# Redesigning a minibinder against an actinomycete ATP-binding protein

The target is an ATP-binding protein from Actinomycetes.

Target sequence: MSTETTFEVAATPDSLDEVQDRFAAWWDGLGIDDVRLRFALETALAEVAANIVEHTVRADRGTGRRYSVRLEATDRALTAVLTDNGMPVDIDLSAVTMADVEQESGRGLALAIAALDRLEHRHEPGHNVWTLACDR

Starting binder sequence: MTPAQRQRRKREVADAPKELLHNLDPDLPPEVLARLDDVDKAEDAFVDILEKYFPALSPRSIATLRRRMRELVAMP

Folding the sequences together gives this model.
């Protein structure tokens, strides 16, 4: 049983379907029969991945930029960790609401926050790390 | 799948999108969320709710959510 998978994709709109396909394959391999967890994590993953792509395109860095996705299931949680190689994103996740954000990507983050038990973001020189978690 | 498992699956299908909508707007009327109980119409109802109550959502986000809902409803 593969409880962990890691893959890397181009930070382009075309990669969003690949992320979804890779998630589905990983999910099917787990044998988990919890549709709520799948809906929540898959929705949030799609929105955070789209946020990475939009931020990369907006910074005029679409060509050649990539991000990695690590999916992991434990007996306590399902986790997705996304790491990009783009510019630092300065986001206060506590201030993200559907009504208060200006951009479409911020509204996607509000969806991710609404779906997840935890959403964390950390920026470092040369990359951002997004951690998504749903408790089992 | 047993009949009992099928009924639990139907209830679980509606619970996930209802929870998301509630977390986005805790003041949504119960009758709006109840539209999701009809599995045959749940995908279209979900999209209609998103478009009506969350018009700031992008077409991409709505399309993604429709796809997730469609897959959820179609699960064996």
């Amino acid at each position: 049983m593969s409880t962990e998978t890691t893959f890397e994709v181009a930070a382009t709109p075309d990669s969003l379907d690949e992320v979804q396909d890779r998630f589905a394959a990983w999910w099917d391999g787990l044998g988990i029969d919890d549709v709520r967890l799948r809906f929540a994590l898959e929705t949030a993953l799609a929105e955070v991945a789209a946020n990475i792509v939009e931020h990369t395109v907006r910074a005029d860095r679409g060509t050649g930029r990539r991000y990695s996705v690590r999916l992991e299931a434990t007996d306590r949680a399902l986790t997705a960790v996304l790491t990009d190689n783009g510019m630092p994103v300065d986001i206060d996740l506590s201030a993200v609401t559907m009504a208060d954000v200006e951009q479409e990507s911020g509204r996607g983050l509000a969806l991710a926050i609404a779906a997840l038990d935890r959403l964390e973001h950390r920026h470092e020189p040369g990359h951002n790390v997004w951690t998504l978690a749903c408790d089992r | 799948m047993t009949p009992a498992q099928r009924q639990r699956r139907k209830r679980e299908v509606a619970d996930a999108p209802k929870e998301l909508l509630h977390n986005l707007d805790p003041d949504l009327p119960p009758e709006v969320l109840a539209r999701l109980d009809d599995v045959d119409k749940a995908e279209d109802a979900f999209v209609d709710i998103l478009e009506k109550y969350f018009p700031a959502l992008s077409p991409r986000s709505i399309a993604t959510l429709r796809r997730r809902m469609r897959e959820l409803v179609a699960m064996p």

All structures and binding outcomes here are computational predictions, not experimental measurements.

## Round 1: F46Y

Binder F46, in helix 3, rests against target F39. Changing it to tyrosine is disfavored by the calculation, and the starting design remains the incumbent. Y46 only grazes F39, which suggests that the added hydroxyl is hard to accommodate in this nonpolar contact.

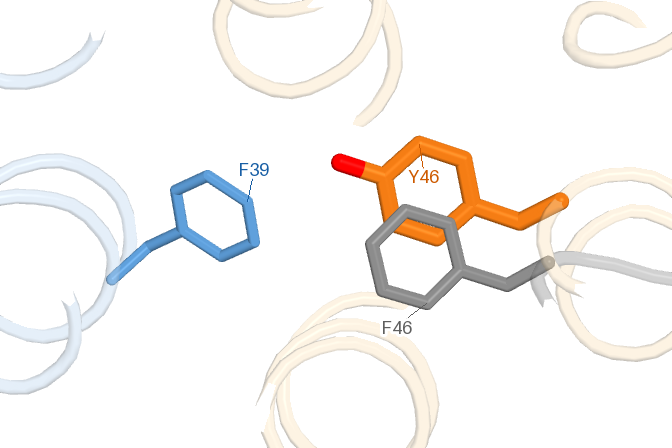
F46Y beside target F39, with the old side chain in gray, the new one in orange and the target residue in blue. Dashes in these pictures mark polar contacts in a single prediction; the text follows the consensus of the predictions, so the two can differ.

## Round 2: R67F

In helix 4, binder R67 donates a hydrogen bond to target Q20. With phenylalanine here, the design scores far below the incumbent. The variant cannot be placed reliably on the target. A ring cannot replace the hydrogen bond, so the position probably needs a polar group.

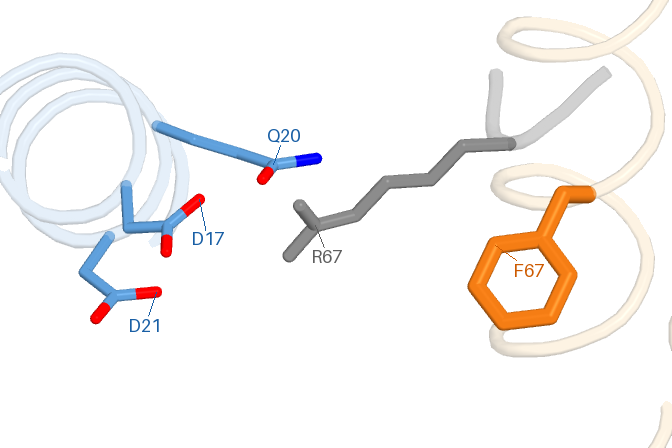
R67F with target D17, Q20 and D21.

## Round 3: S61H

Histidine replaces binder S61, a helix 4 residue hydrogen-bonded to target E47. Predicted affinity decreases. H61 lies against target E104, R107, G108 and L111, while binder S58 gains a hydrogen bond to E104 and binder M75 meets target R38. However, the bond to E47 disappears and binder L65 leaves target T43. The added contacts apparently do not repay what the bulkier side chain disrupts.

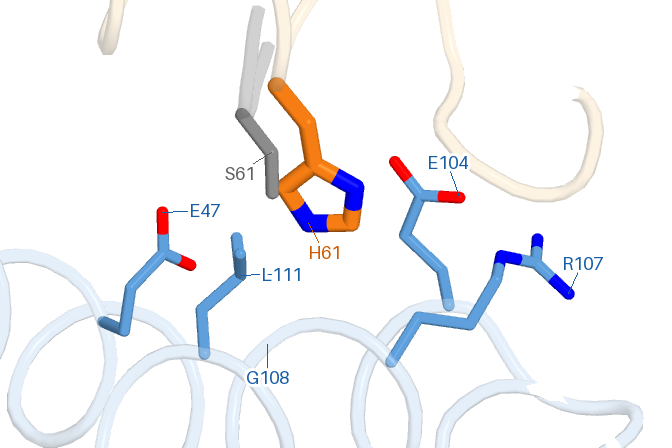
S61H with target E47, E104, R107, G108 and L111.

## Round 4: T64N

Binder T64, in helix 4, only brushes target A46 and E47. The asparagine variant is predicted to bind more tightly and becomes the incumbent. N64 keeps both faint contacts and adds another with target Q20, and binder S58 gains a hydrogen bond to target E104. An amide may suit these mostly polar neighbors, though such light contacts do not settle the reason.

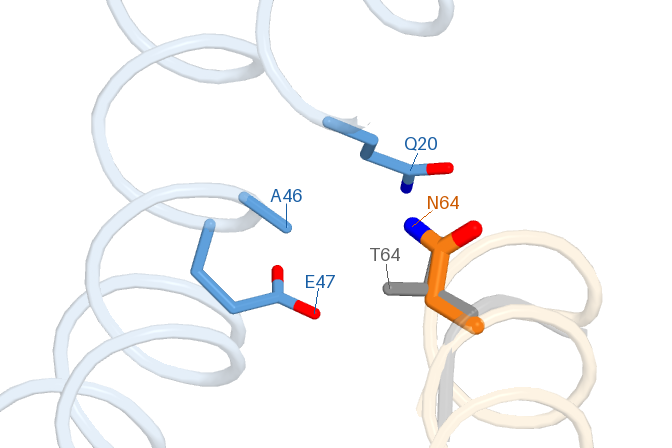
T64N with target Q20, A46 and E47.

## Round 5: L20R

Binder L20 extends from helix 1 onto target F39, A114 and A115. Arginine in its place is predicted to be deleterious. The binder adopts a different pose, in which R20 has no lasting partner. This nonpolar patch likely offers nothing to offset the cost of burying a charge.

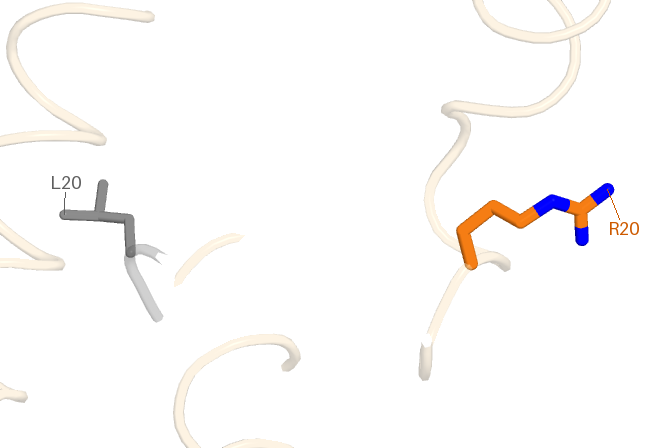
L20R, with the earlier binder superposed on the new pose and no target residue near enough to draw.

## Round 6: L20M

The same leucine, seated on target F39, A114 and A115, now becomes methionine. The calculation strongly disfavors the change, and no dependable binding pose emerges. Taken with L20R, this suggests that the patch needs the compact, branched shape of leucine as well as its hydrophobicity.

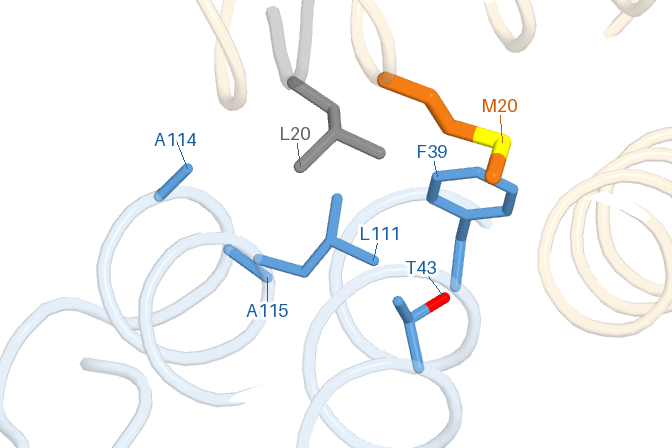
L20M superposed on the earlier design's pose, with target F39, T43, L111, A114 and A115.

## Round 7: L24K

One turn along helix 1, binder L24 covers target L111 and A114. The lysine variant scores below the incumbent. It docks differently, and K24 makes no persistent contact with the target. A charged tip is probably a poor match for these two nonpolar side chains.

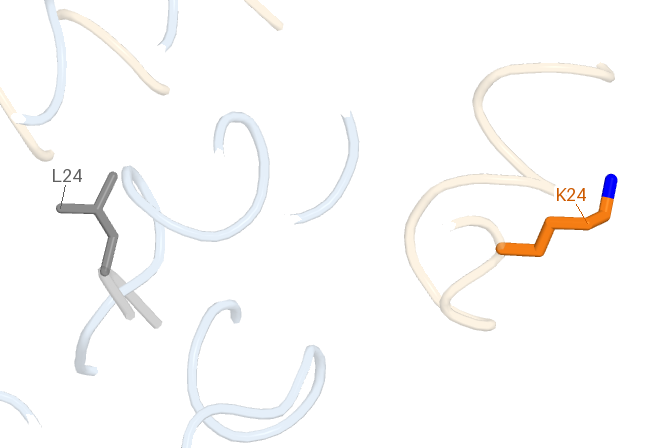
L24K, with the earlier binder overlaid on the new pose and no target residue within drawing range.

## Round 8: R68I

Binder R68, in helix 4, lies against target F39 and E42 and forms a salt bridge with the latter. With isoleucine here, predicted affinity increases, making T64N/R68I the incumbent.

I68 contacts target F39, E42 and T43. Binder R67 takes over the salt bridge to E42, and binder E71 forms one with target R38. Binder S58 loses its bond to target E104, and binder M75 leaves target V35. The likely gain is a division of labor, with a compact nonpolar residue beside F39 and its neighbors pairing with the charges.

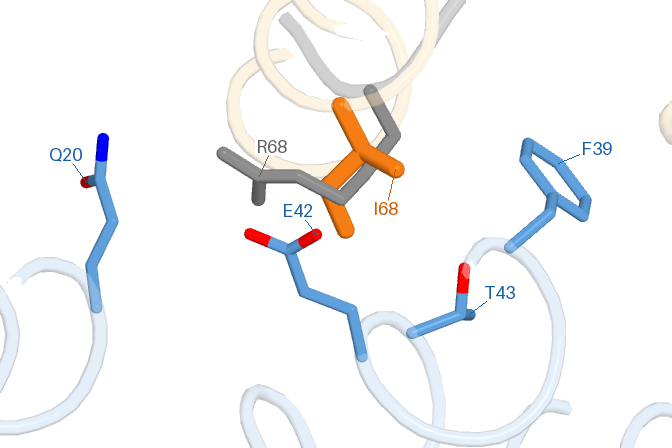
R68I with target Q20, F39, E42 and T43.

## Round 9: L72P

Proline replaces binder L72, which sits in helix 4 against target V35, R38 and F39. The variant is predicted to bind much more weakly. P72 holds no stable contact, although binder P17 now reaches F39. Proline probably cannot fill the space leucine occupies, and its lack of a backbone NH may also distort the helix.

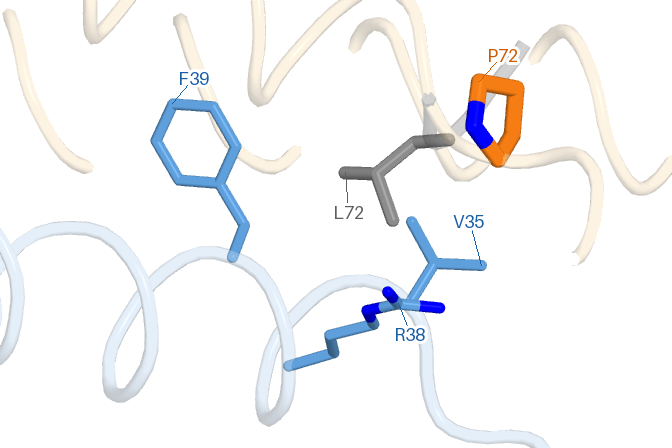
L72P with target V35, R38 and F39.

## Round 10: L72F

Binder L72, with its contacts to target V35, R38 and F39, is next changed to phenylalanine. This design scores far below the incumbent. F72 still touches R38 and F39 but no longer V35. Both changes at this position point to a site that fits the size and shape of leucine closely.

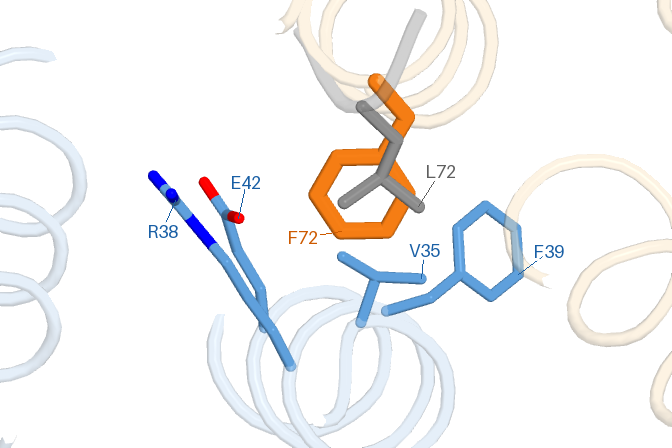
L72F with target V35, R38, F39 and E42.

## Round 11: I68M

Binder I68 contacts target F39, E42 and T43. Methionine here is disfavored by the calculation. M68 touches the same residues and binder M75 returns to target V35, but the salt bridge from binder E71 to target R38 is lost. The longer, more flexible side chain may seat this end of helix 4 less well.

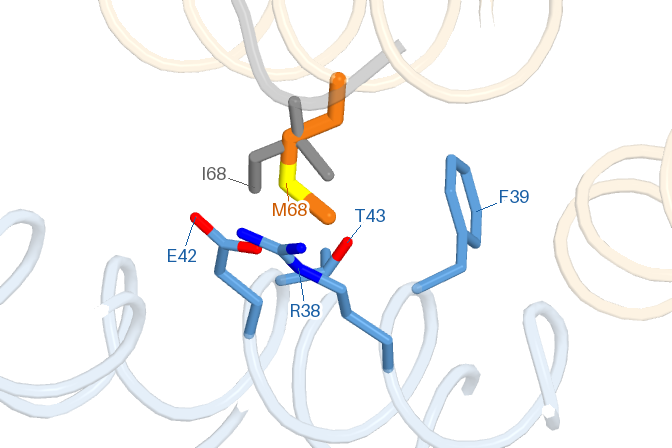
I68M with target R38, F39, E42 and T43.

## Round 12: E19D

In the incumbent, binder E19 of helix 1 makes only glancing contact with target R36. Shortening it to aspartate is predicted to be strongly deleterious. D19 has no consistent partner, the pose shifts, and binder E71 loses its salt bridge to target R38. The reach of glutamate toward R36 may help orient the binder, but so faint a contact hardly explains the size of the effect.

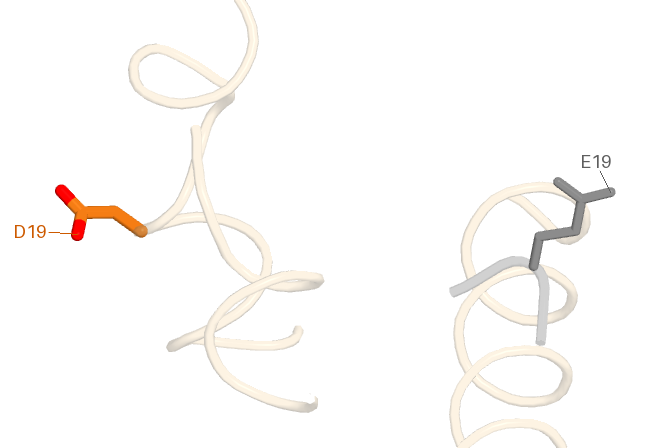
E19D, with the earlier binder superposed on the new pose and no target residue close enough to show.

## Round 13: E12R

This change reverses the charge of binder E12, which leans from helix 1 onto target V35. Predicted affinity decreases sharply. R12 keeps the V35 contact, but binder R9 loses its salt bridge to target D33. A second arginine one turn from R9 plausibly repels it out of position.

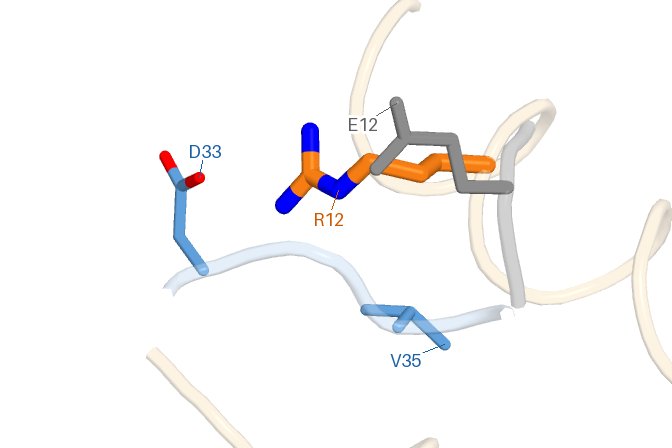
E12R with target D33 and V35.

## Round 14: I68Q

Glutamine takes the place of binder I68 among target F39, E42 and T43. The variant is predicted to bind more weakly. Q68 retains those contacts and adds a hydrogen bond to T43, and binder M75 touches target V35. The new bond may not cover the cost of stripping water from an amide next to F39.

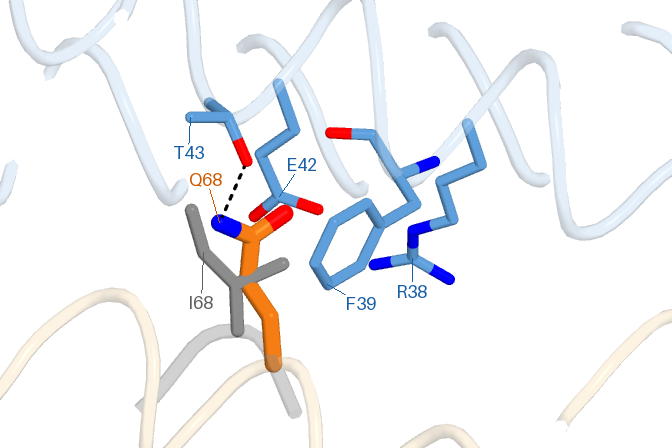
I68Q with target R38, F39, E42 and T43.

## Round 15: I68N

Asparagine, a shorter amide, now replaces binder I68 at its site on target F39, E42 and T43. The calculation disfavors it by a wide margin. In an altered pose, N68 hydrogen-bonds to E42 and gives up the close fit against F39 and T43. Comparing arginine, methionine, glutamine and asparagine with isoleucine suggests that this site prefers a branched, nonpolar side chain.

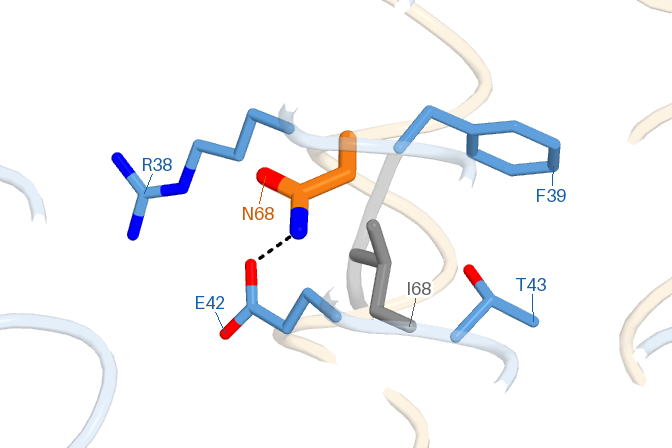
I68N with target R38, F39, E42 and T43.

## Round 16: D48E

Binder D48, in helix 3, has no sustained contact with the target. Lengthening it to glutamate is predicted to be beneficial, and D48E/T64N/R68I becomes the incumbent. E48 is likewise without a target partner, but binder P17 now rests on target F39. The contacts give no direct explanation. Glutamate favors helices more than aspartate does, so it may steady the binder's fold.

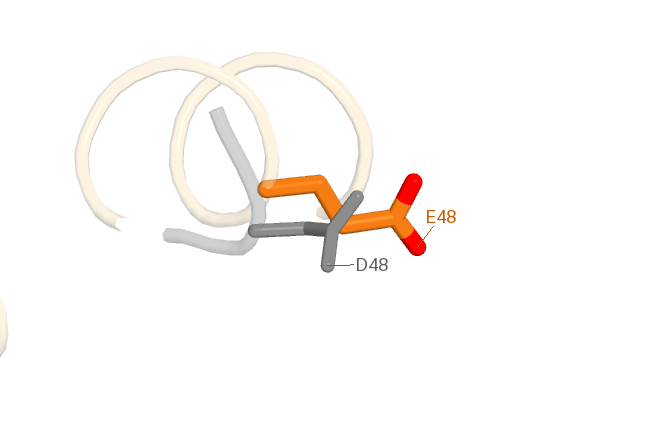
D48E, with no target residue near enough to draw.

## Round 17: L57P

Binder L57, in the loop before helix 4, touches target M98. With proline here, the design scores far below the incumbent, and no reliable pose is found. Proline removes the leucine's reach and restricts the backbone, which could also disturb the hydrogen bond between the backbone of binder A56 and target R107.

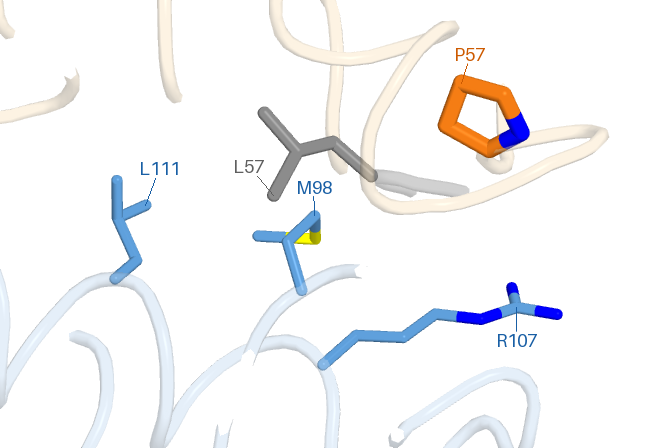
L57P superposed on the earlier design's pose, with target M98, R107 and L111.

## The final design

The best design is D48E/T64N/R68I. It scores far above the starting design, and its interface is predicted with confidence.

Final binder sequence: MTPAQRQRRKREVADAPKELLHNLDPDLPPEVLARLDDVDKAEDAFVEILEKYFPALSPRSIANLRRIMRELVAMP

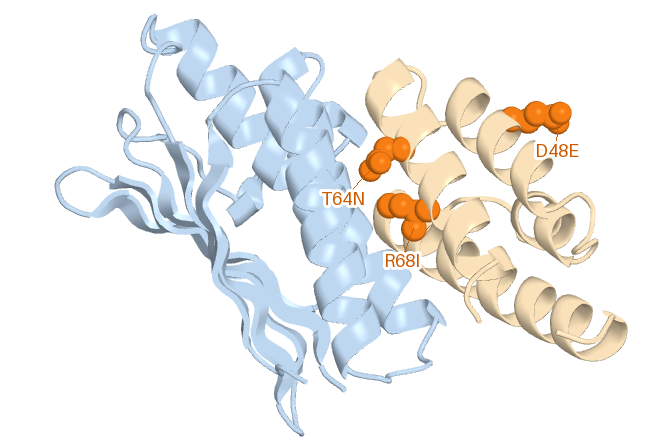
The final complex, with the target in pale blue, the binder in pale orange and the side chains that differ from the start as orange spheres.

## What this target wants from a binder

The predictions favor a closely fitted nonpolar core around target F39, extending to V35 on one side and to L111, A114 and A115 on the other. Binder L20, L24, F46, I68 and L72 each score above every alternative tried: branched aliphatic side chains suit positions 20, 24, 68 and 72, and phenylalanine is preferred to tyrosine at 46. Binder V13, A16, P17 and L65 add to this surface but are untested. In the loop, binder L57 on target M98 is much preferred to proline.

Around the core, the modelled interface pairs binder R9 with target D33, binder S61 with target E47, binder R67 with target Q20 and E42, and binder E71 with target R38. The calculation favors a small hydrogen-bonding residue at binder position 61, asparagine at 64, arginine at 67, and glutamate at 12, 19 and 48, even though some of these have little or no contact with the target.

The predictions argue against charges or amides at the core positions, methionine or phenylalanine in place of the branched side chains, proline at binder position 57 or 72, and arginine at 12. Extra contacts alone are a poor guide: S61H and I68Q both add some, yet both are predicted to bind more weakly.